# Designing a minibinder against a glyoxalase-like domain protein

A site that mixes exposed hydrophobic side chains with acidic ones sets a binder two tasks: covering the nonpolar surface, and finding partners for the polar groups it shields from water along the way. The site studied here lay on a glyoxalase-like domain protein from Planctomycetota, and the binder was a helical protein of 63 residues. All structures and binding outcomes described here were computed, not measured.

Target sequence: MAWQFVGERDITTPRLNLLVIRSEFPVQTVGFYELLGLNFQEEKHGKGPVHWAAEVDSLVIEVYPAQSFEEVDGTTRIGFEVDDVKSVLALLKDQCDVVSNRKQTQWGLRAVVKDPDGRSVELVHEPES

Starting binder sequence: QREIERLIRRRAADLEALADAGDVEAFLRRKAEYWKSFRSRDDKRRFGRRSEDAELQVWRLLR

The predicted pose of the binder on its target:
């Protein structure tokens, strides 16, 4: 698909601007991501369901209720770069399953946890040079 | 099976009472125990939604 130049911005490399996840436990899920530092607002658009939206830089992350577990997009992995993986894990400690505790990798210190729906959330801190 | 359901129902009612009382600190401590009590995906699917109303009530208090 071809892109046209629009104004002064380079549109040949799109920016991810919206991520919608569906949750069987939307309020618990909102709370989980708020512990990571996100700030959600409760929203409703027209006749759609009540949902929650947070803005992270230029990305909007939305949590929508799922009607059943089958509607949950639980195989999607979401990654966050955080300032301190240890501090974030401490905040999450009793509220999630830790799949992979802190490990040094070629991309920095990394951990993987599960959100309330069982979705994998990767936390990465790249050390400063 | 019936024992597990009764226990989970009791714990959910405790969370509702704490949310109604506005006792946020106690609610958050009890919530962690409640969520950790689900040992299987089936238990979470069957019972995890019970706390959502109380969670929302507390979430709105913190705004």
């Amino acid at each position: 698909m071809a892109w046209q130049f629009v104004g002064e911005r380079d549109i040949t490399t799109p920016r991810l601007n919206l991520l919608v996840i569906r949750s069987e436990f939307p309020v618990q899920t909102v709370g989980f991501y708020e512990l990571l530092g996100l700030n959600f607002q409760e929203e409703k658009h027209g006749k759609g369901p009540v949902h929650w939206a947070a803005e992270v830089d230029s990305l909007v992350i939305e949590v929508y209720p799922a009607q059943s577990f089958e509607e949950v997009d639980g195989t999607t992995r979401i990654g966050f770069e955080v300032d301190d993986v240890k501090s974030v894990l401490a905040l999450l400690k009793d509220q999630c399953d830790v799949v992979s505790n802190r490990k040094q990798t070629q991309w920095g210190l990394r951990a993987v946890v599960k959100d309330p729906d069982g979705r994998s959330v990767e936390l990465v801190h790249e050390p400063e040079s | 099976q019936r024992e597990i359901e009764r226990l989970i129902r009791r714990r959910a009612a405790d969370l509702e009472a704490l949310a109604d009382a506005g006792d946020v600190e106690a609610f958050l401590r009890r919530k962690a125990e409640y969520w950790k009590s689900f040992r299987s995906r089936d238990d979470k699917r069957r019972f995890g939604r019970r706390s959502e109303d109380a969670e929302l009530q507390v979430w709105r208090l913190l705004r």

Each round made substitutions in the working design, the best binder up to that point, and compared the variant with it.

## The helices facing target Gln28

Round 1 introduced Glu52Tyr + Arg63Met, and the modelled interface deteriorated sharply. Binder Glu52, in helix 3, had packed against target Phe25 and Val27 and hydrogen-bonded to the Gln28 side chain and the backbone of Val27 and Gln28. The binder's terminal Arg63 had formed a salt bridge with target Glu34 and a hydrogen bond to the Phe40 backbone. Both charges were removed at once, and the variant, which had no reliable pose, was dropped.

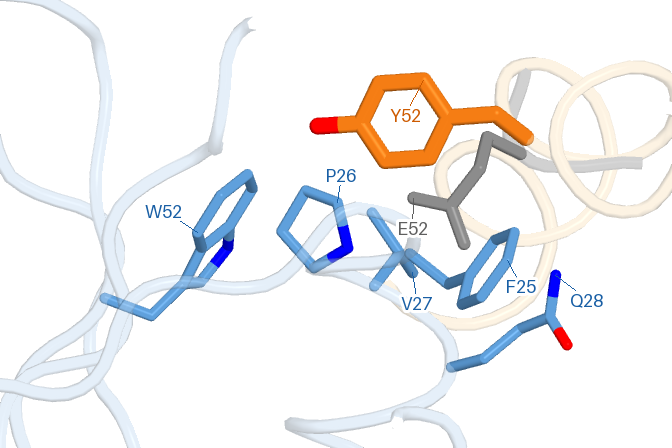
Glu52Tyr overlaid on the earlier pose near target Phe25, Val27 and Gln28, with the old side chain gray, the new one orange and target residues blue. These views use one predicted model apiece and draw its polar contacts as dashes; some don't hold up in repeat predictions, and the text doesn't count them.

With Ala32Phe + Glu52Val, round 2 was predicted to bind far worse and was discarded. Binder Ala32, in helix 2, had rested against target Asp94, where a phenyl ring might have been crowded, and valine could make none of the glutamate's side-chain hydrogen bonds. No dependable complex emerged to show which mattered more.

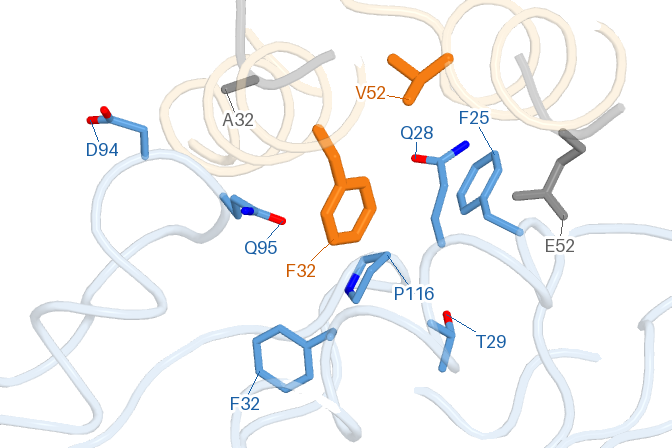
Ala32Phe and Glu52Val overlaid on the earlier pose, with target Phe25, Gln28, Asp94 and Gln95.

Gly48Arg + Glu55Ala, in round 3, was computed to be favorable and became the working design. Binder Gly48 had offered only a backbone hydrogen bond to target Gln28. Arginine kept it, packed against target Phe25, Gln28 and Pro116, and hydrogen-bonded to the backbone of Gln95 and Pro116, work that suited its long stem and polar tip. Binder Ala55 still touched target Gln28 but gave up the glutamate's contact with Val27. Meanwhile binder Trp35 traded target Phe25, Gln28 and Pro116 for Asp94, Gln95 and Cys96. The arginine was a plausible source of the gain, though neither substitution was tested alone.

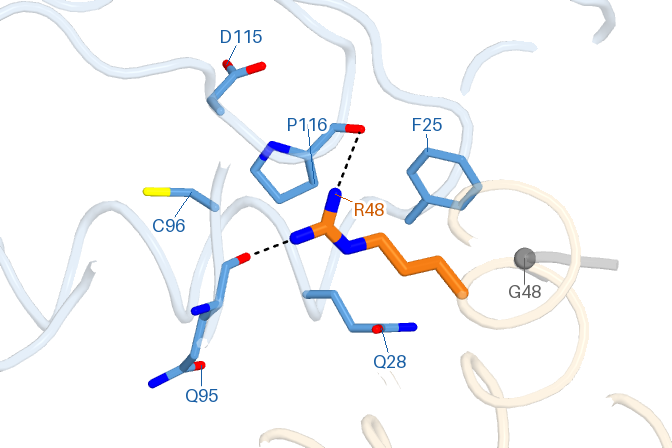
Gly48Arg among target Phe25, Gln28, Gln95 and Pro116.

Round 4 made Ser51Thr, and the modelled interface improved, so threonine was kept. Both residues hydrogen-bonded from helix 3 to target Gln28. The added methyl group may have steadied the hydroxyl, but the contacts themselves showed no difference.

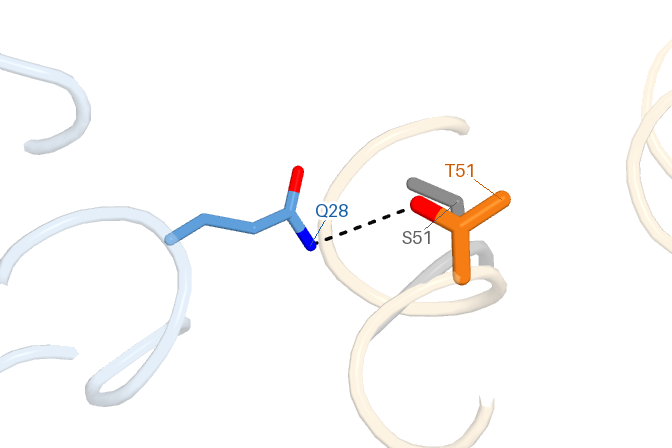
Ser51Thr beside target Gln28.

In round 5, Glu52Asp + Arg63Gln was expected to be a much weaker binder and was set aside. No convincing pose was found. Aspartate retained the charge but, one carbon shorter, may not have reached the backbone of target Val27 and Gln28. Neutral glutamine also could not replace the salt bridge to target Glu34.

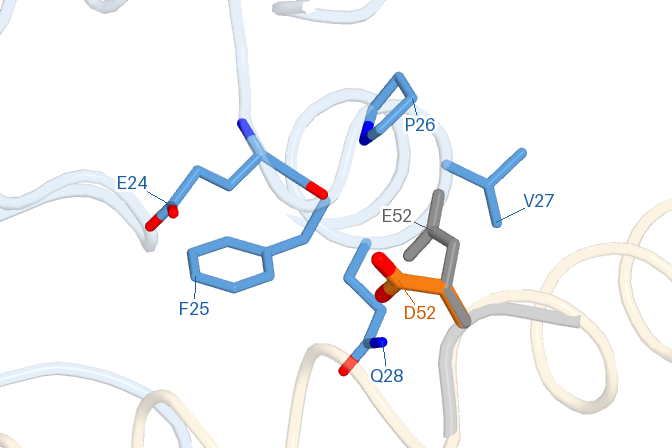
Glu52Asp overlaid on the earlier pose, near target Phe25, Pro26, Val27 and Gln28.

## The flanks and the C-terminal end

Round 6 tested Ala32Ile + Arg49Gly, which was computed to be strongly unfavorable and was not retained. Binder Ala32 by then only grazed target Asp94, whereas Arg49 formed a salt bridge with target Glu24 and lay against Phe25. Glycine removed that side chain and could have loosened helix 3, though the variant's pose was too uncertain to separate this from any effect of isoleucine.

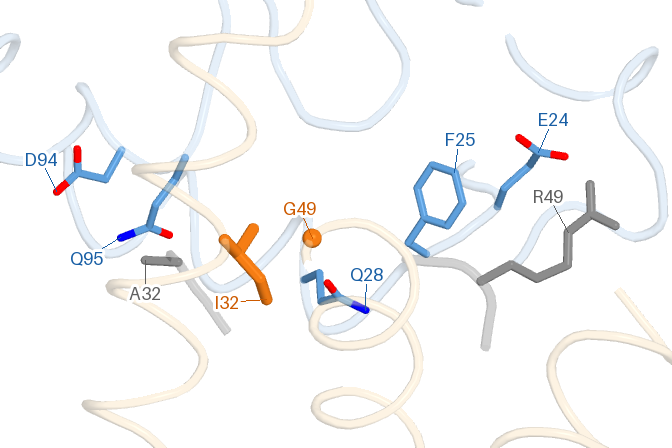
Ala32Ile and Arg49Gly overlaid on the earlier pose, with target Glu24, Phe25 and Asp94.

Asp53Ala left predicted binding essentially unchanged in round 7. Neither side chain at this helix 3 position kept steady contact with the target, and the working design retained aspartate.

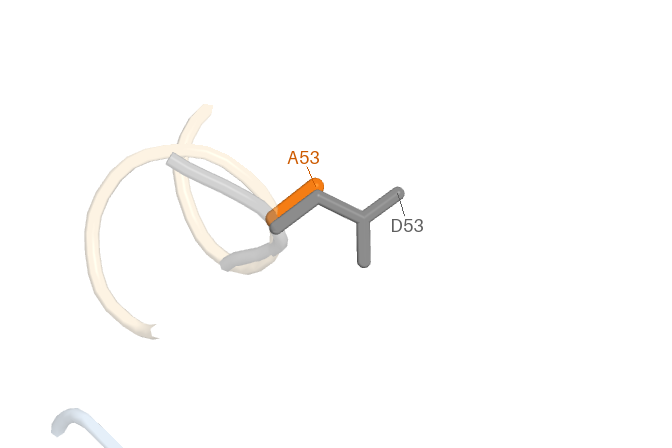
Asp53Ala, with no target residue close enough to be drawn.

Round 8 paired Lys31Arg + Glu52Leu, and the modelled interface deteriorated badly, leaving the working design as it was. Binder Lys31, in helix 2, had only brushed target Gln28, and arginine conserved its charge. Leucine could in principle cover target Phe25, Pro26 and Val27 as Glu52 did, but its lack of hydrogen-bonding groups was the likelier reason that no reliable pose formed.

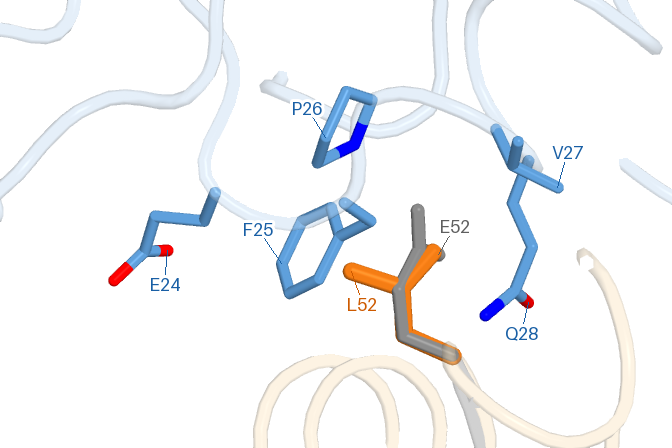
Glu52Leu overlaid on the earlier pose, facing target Phe25, Pro26, Val27 and Gln28.

The round 9 variant, Glu52Lys + Leu56Tyr, was predicted to bind much worse and was abandoned. Target Val27 and Gln28 lay at the start of a helix, where exposed backbone NH groups generally favor an acceptor such as carboxylate, and lysine offered a positive donor instead. Tyrosine also added bulk where binder Leu56 had packed against target Val27. The complex could not be modelled with confidence.

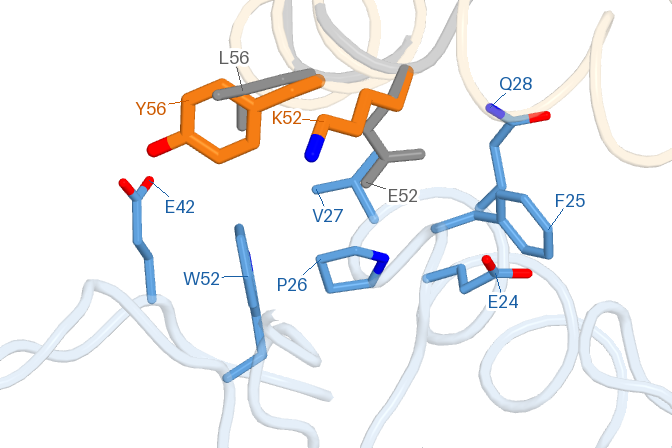
Glu52Lys and Leu56Tyr overlaid on the earlier pose, with target Val27, Gln28, Glu42 and Trp52.

Round 10 changed only Glu33Arg, which was computed to be highly unfavorable and was rejected. Binder Glu33, in helix 2, had no lasting target contact, so the contacts did not explain why the pose became unreliable. The charge reversal may have disturbed an already arginine-rich binder.

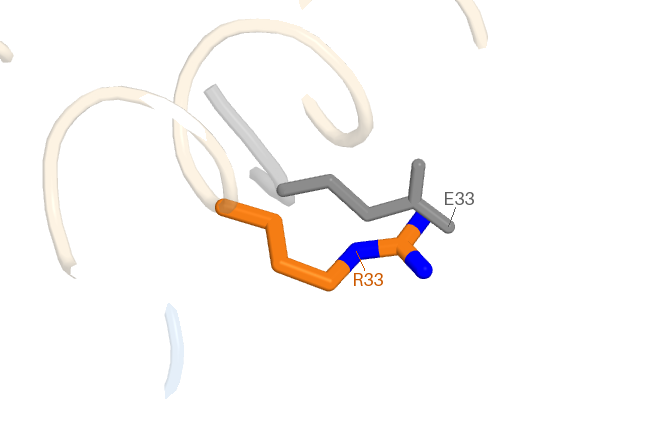
Glu33Arg overlaid on the earlier pose, with no target residue near enough to draw.

For Arg63Lys, in round 11, predicted binding stayed about level, and arginine remained in place. Lysine preserved the salt bridge to target Glu34 and the hydrogen bond to the Phe40 backbone, and added one to Asn39. Either basic residue appeared to serve.

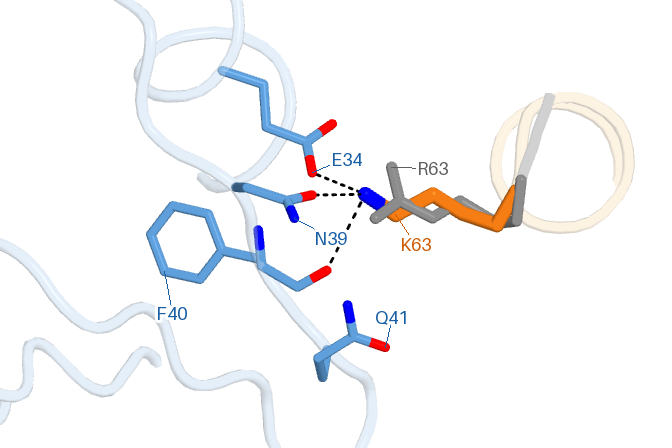
Arg63Lys beside target Glu34, Asn39 and Phe40.

Round 12 brought Glu52Gln + Arg63Glu, expected to be a far weaker binder and not carried forward. Glutamine kept the glutamate's shape without its charge, while the new binder Glu63 would have put an acid opposite target Glu34. Either could have accounted for the absence of a trustworthy pose.

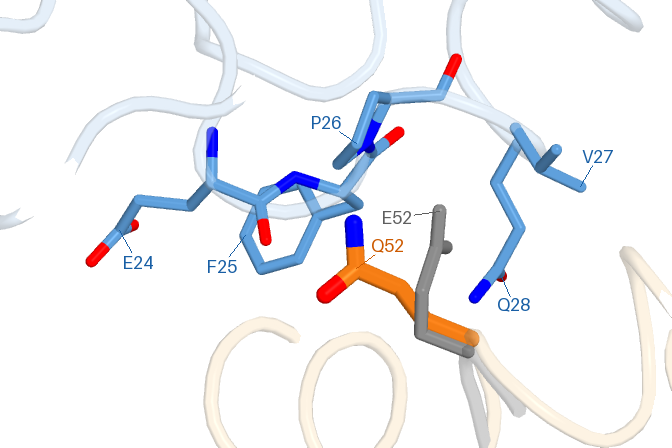
Glu52Gln overlaid on the earlier pose, near target Phe25, Val27 and Gln28.

## Helix 2 and the edges of the site

With Glu16Gln + Trp35Phe in round 13, the modelled interface improved, and both substitutions were adopted. Binder position 16, in helix 1, had no steady target contact before or after. Binder Trp35 had packed against target Asp94, Gln95 and Cys96, and Phe35 kept the latter two. The smaller ring may have fitted better beside binder Arg48, but its effect was not separated from that of the lost negative charge.

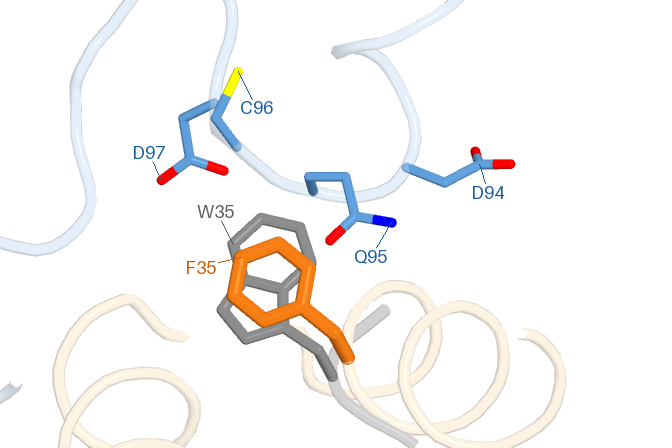
Trp35Phe next to target Asp94, Gln95 and Cys96.

Leu28Lys + Arg63Lys was predicted to bind better in round 14 and became the working design. Binder Lys63 again held target Glu34 and the Phe40 backbone and gained Asn39. Since that substitution alone had made little difference in an earlier background, Leu28Lys may have contributed. Neither residue at binder position 28, in helix 2, touched the target steadily, so any benefit was presumably indirect, perhaps through added positive charge near an acidic site.

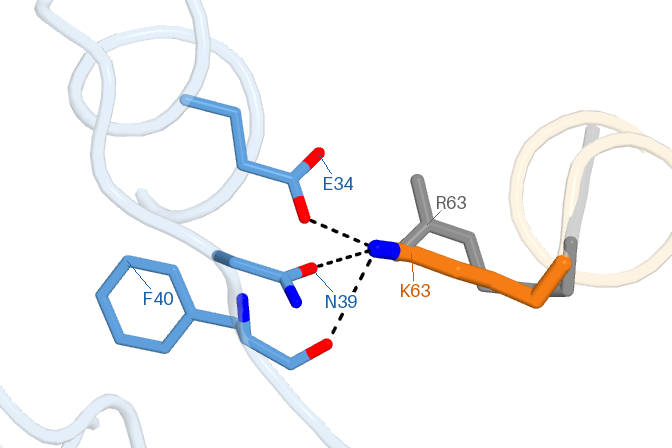
Arg63Lys with target Glu34, Asn39 and Phe40.

Round 15 tried Lys36Ile + Arg60Tyr, and the modelled interface was about as good as before, so the pair was not adopted. Binder Ile36 packed against target Asp94 in place of a salt bridge. In helix 3, binder Tyr60 replaced the salt bridge to target Glu42 with packing and a hydrogen bond. These new contacts apparently made up for the lost ion pairs.

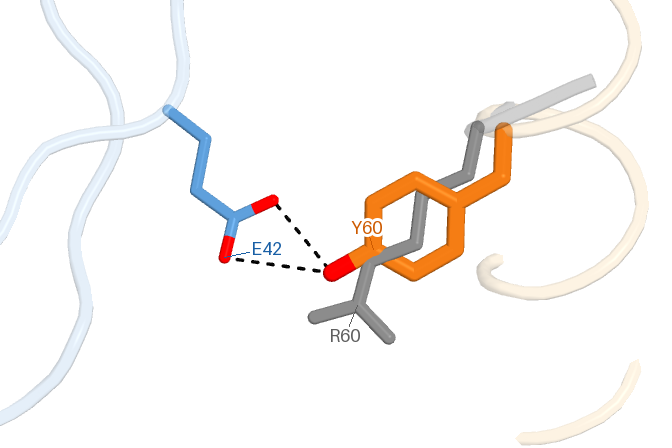
Arg60Tyr beside target Glu42.

Asp53Ala returned in round 16, where it was computed to be unfavorable and was left out. Position 53 still made no steady target contact, and binder Arg45 even gained packing against target Phe69. The contacts did not explain the decline, but a substitution that had been neutral earlier was evidently not neutral in this background.

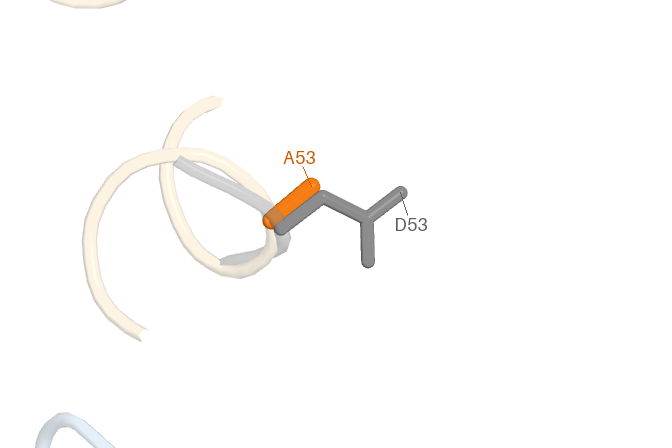
Asp53Ala, with no target residue within drawing distance.

In round 17, Arg41Lys + Arg60Met was expected to be a much weaker binder and was discarded. Binder Arg41, in helix 3, had formed a salt bridge with target Asp97, whereas the shorter lysine found no steady partner. Binder Met60 scarcely reached target Glu42. Unlike in round 15, salt bridges were lost with almost nothing in their place, which probably explained the difference.

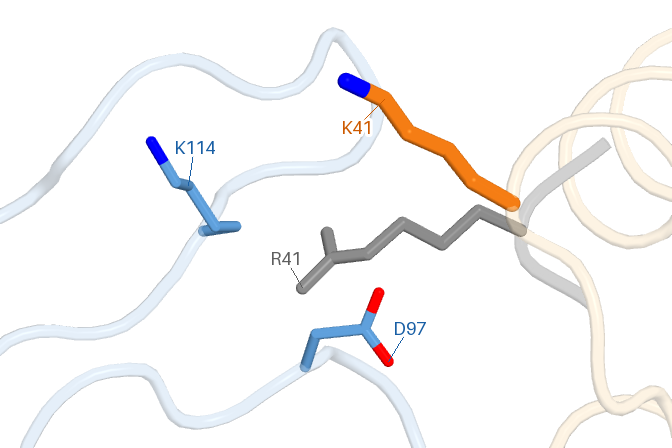
Arg41Lys near target Asp97 and Lys114.

Round 18 introduced Phe38Leu + Gln57Ile, which was predicted to bind better and was kept. Neither binder position, 38 in a loop or 57 in helix 3, contacted the target steadily before or after, and binder Lys36 lost its salt bridge to target Asp94. The gain was unexplained by the contacts and may have reflected the binder's own packing.

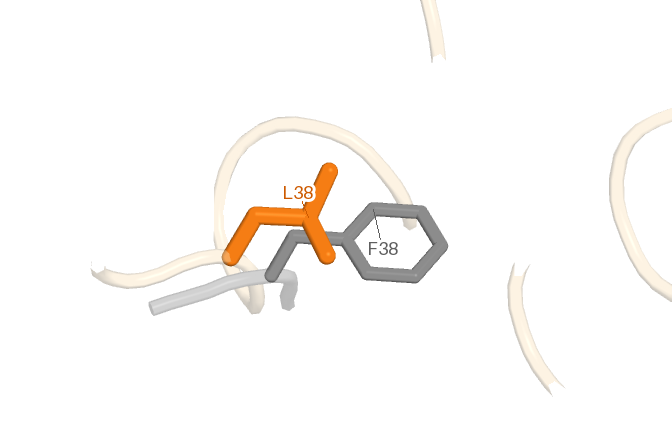
Phe38Leu, with no target residue close enough to appear.

## The interface as a whole

The round 18 design was the best overall, with a confidently modelled interface, and was predicted to bind far better than the start. It carried Glu16Gln + Leu28Lys + Trp35Phe + Phe38Leu + Gly48Arg + Ser51Thr + Glu55Ala + Gln57Ile + Arg63Lys.

Final binder sequence: QREIERLIRRRAADLQALADAGDVEAFKRRKAEYFKSLRSRDDKRRFRRRTEDAALIVWRLLK

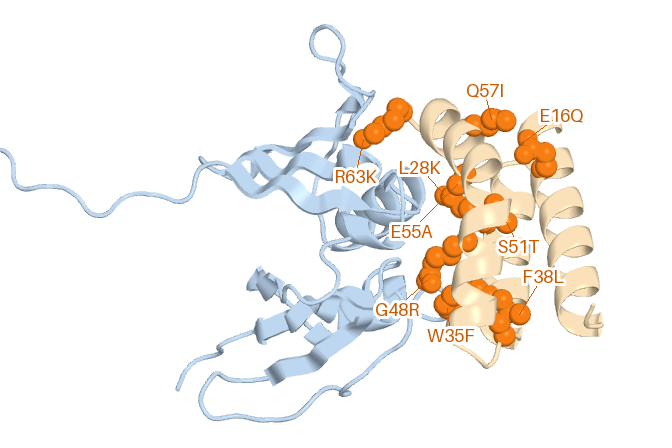
The final complex, with the target pale blue, the binder pale orange and side chains that differ from the start as orange spheres.

The predictions favored an interface carried mainly by helix 3. At its center, binder Glu52 met the backbone of target Val27 and Gln28, while a long basic residue at 48, threonine at 51 and alanine at 55 surrounded target Gln28. Nonpolar cover came from binder Leu56 on target Val27, binder Phe35 on target Asp94, Gln95 and Cys96, and binder Trp59, never varied, on target Val27, Val30, Phe40 and Trp52, with a hydrogen bond to Glu34.

Around this core, the models favored partners for the target's acids: binder Arg45 and Arg49 for Glu24, Lys44 for Asp97, arginine or possibly tyrosine at 60 for Glu42, and lysine or arginine at 63 for Glu34. They argued most consistently against replacing binder Glu52, although every such variant carried a second substitution. They also disfavored removing salt bridges without compensating contacts, and treating noncontacting binder residues such as Glu33 and Asp53 as free to change.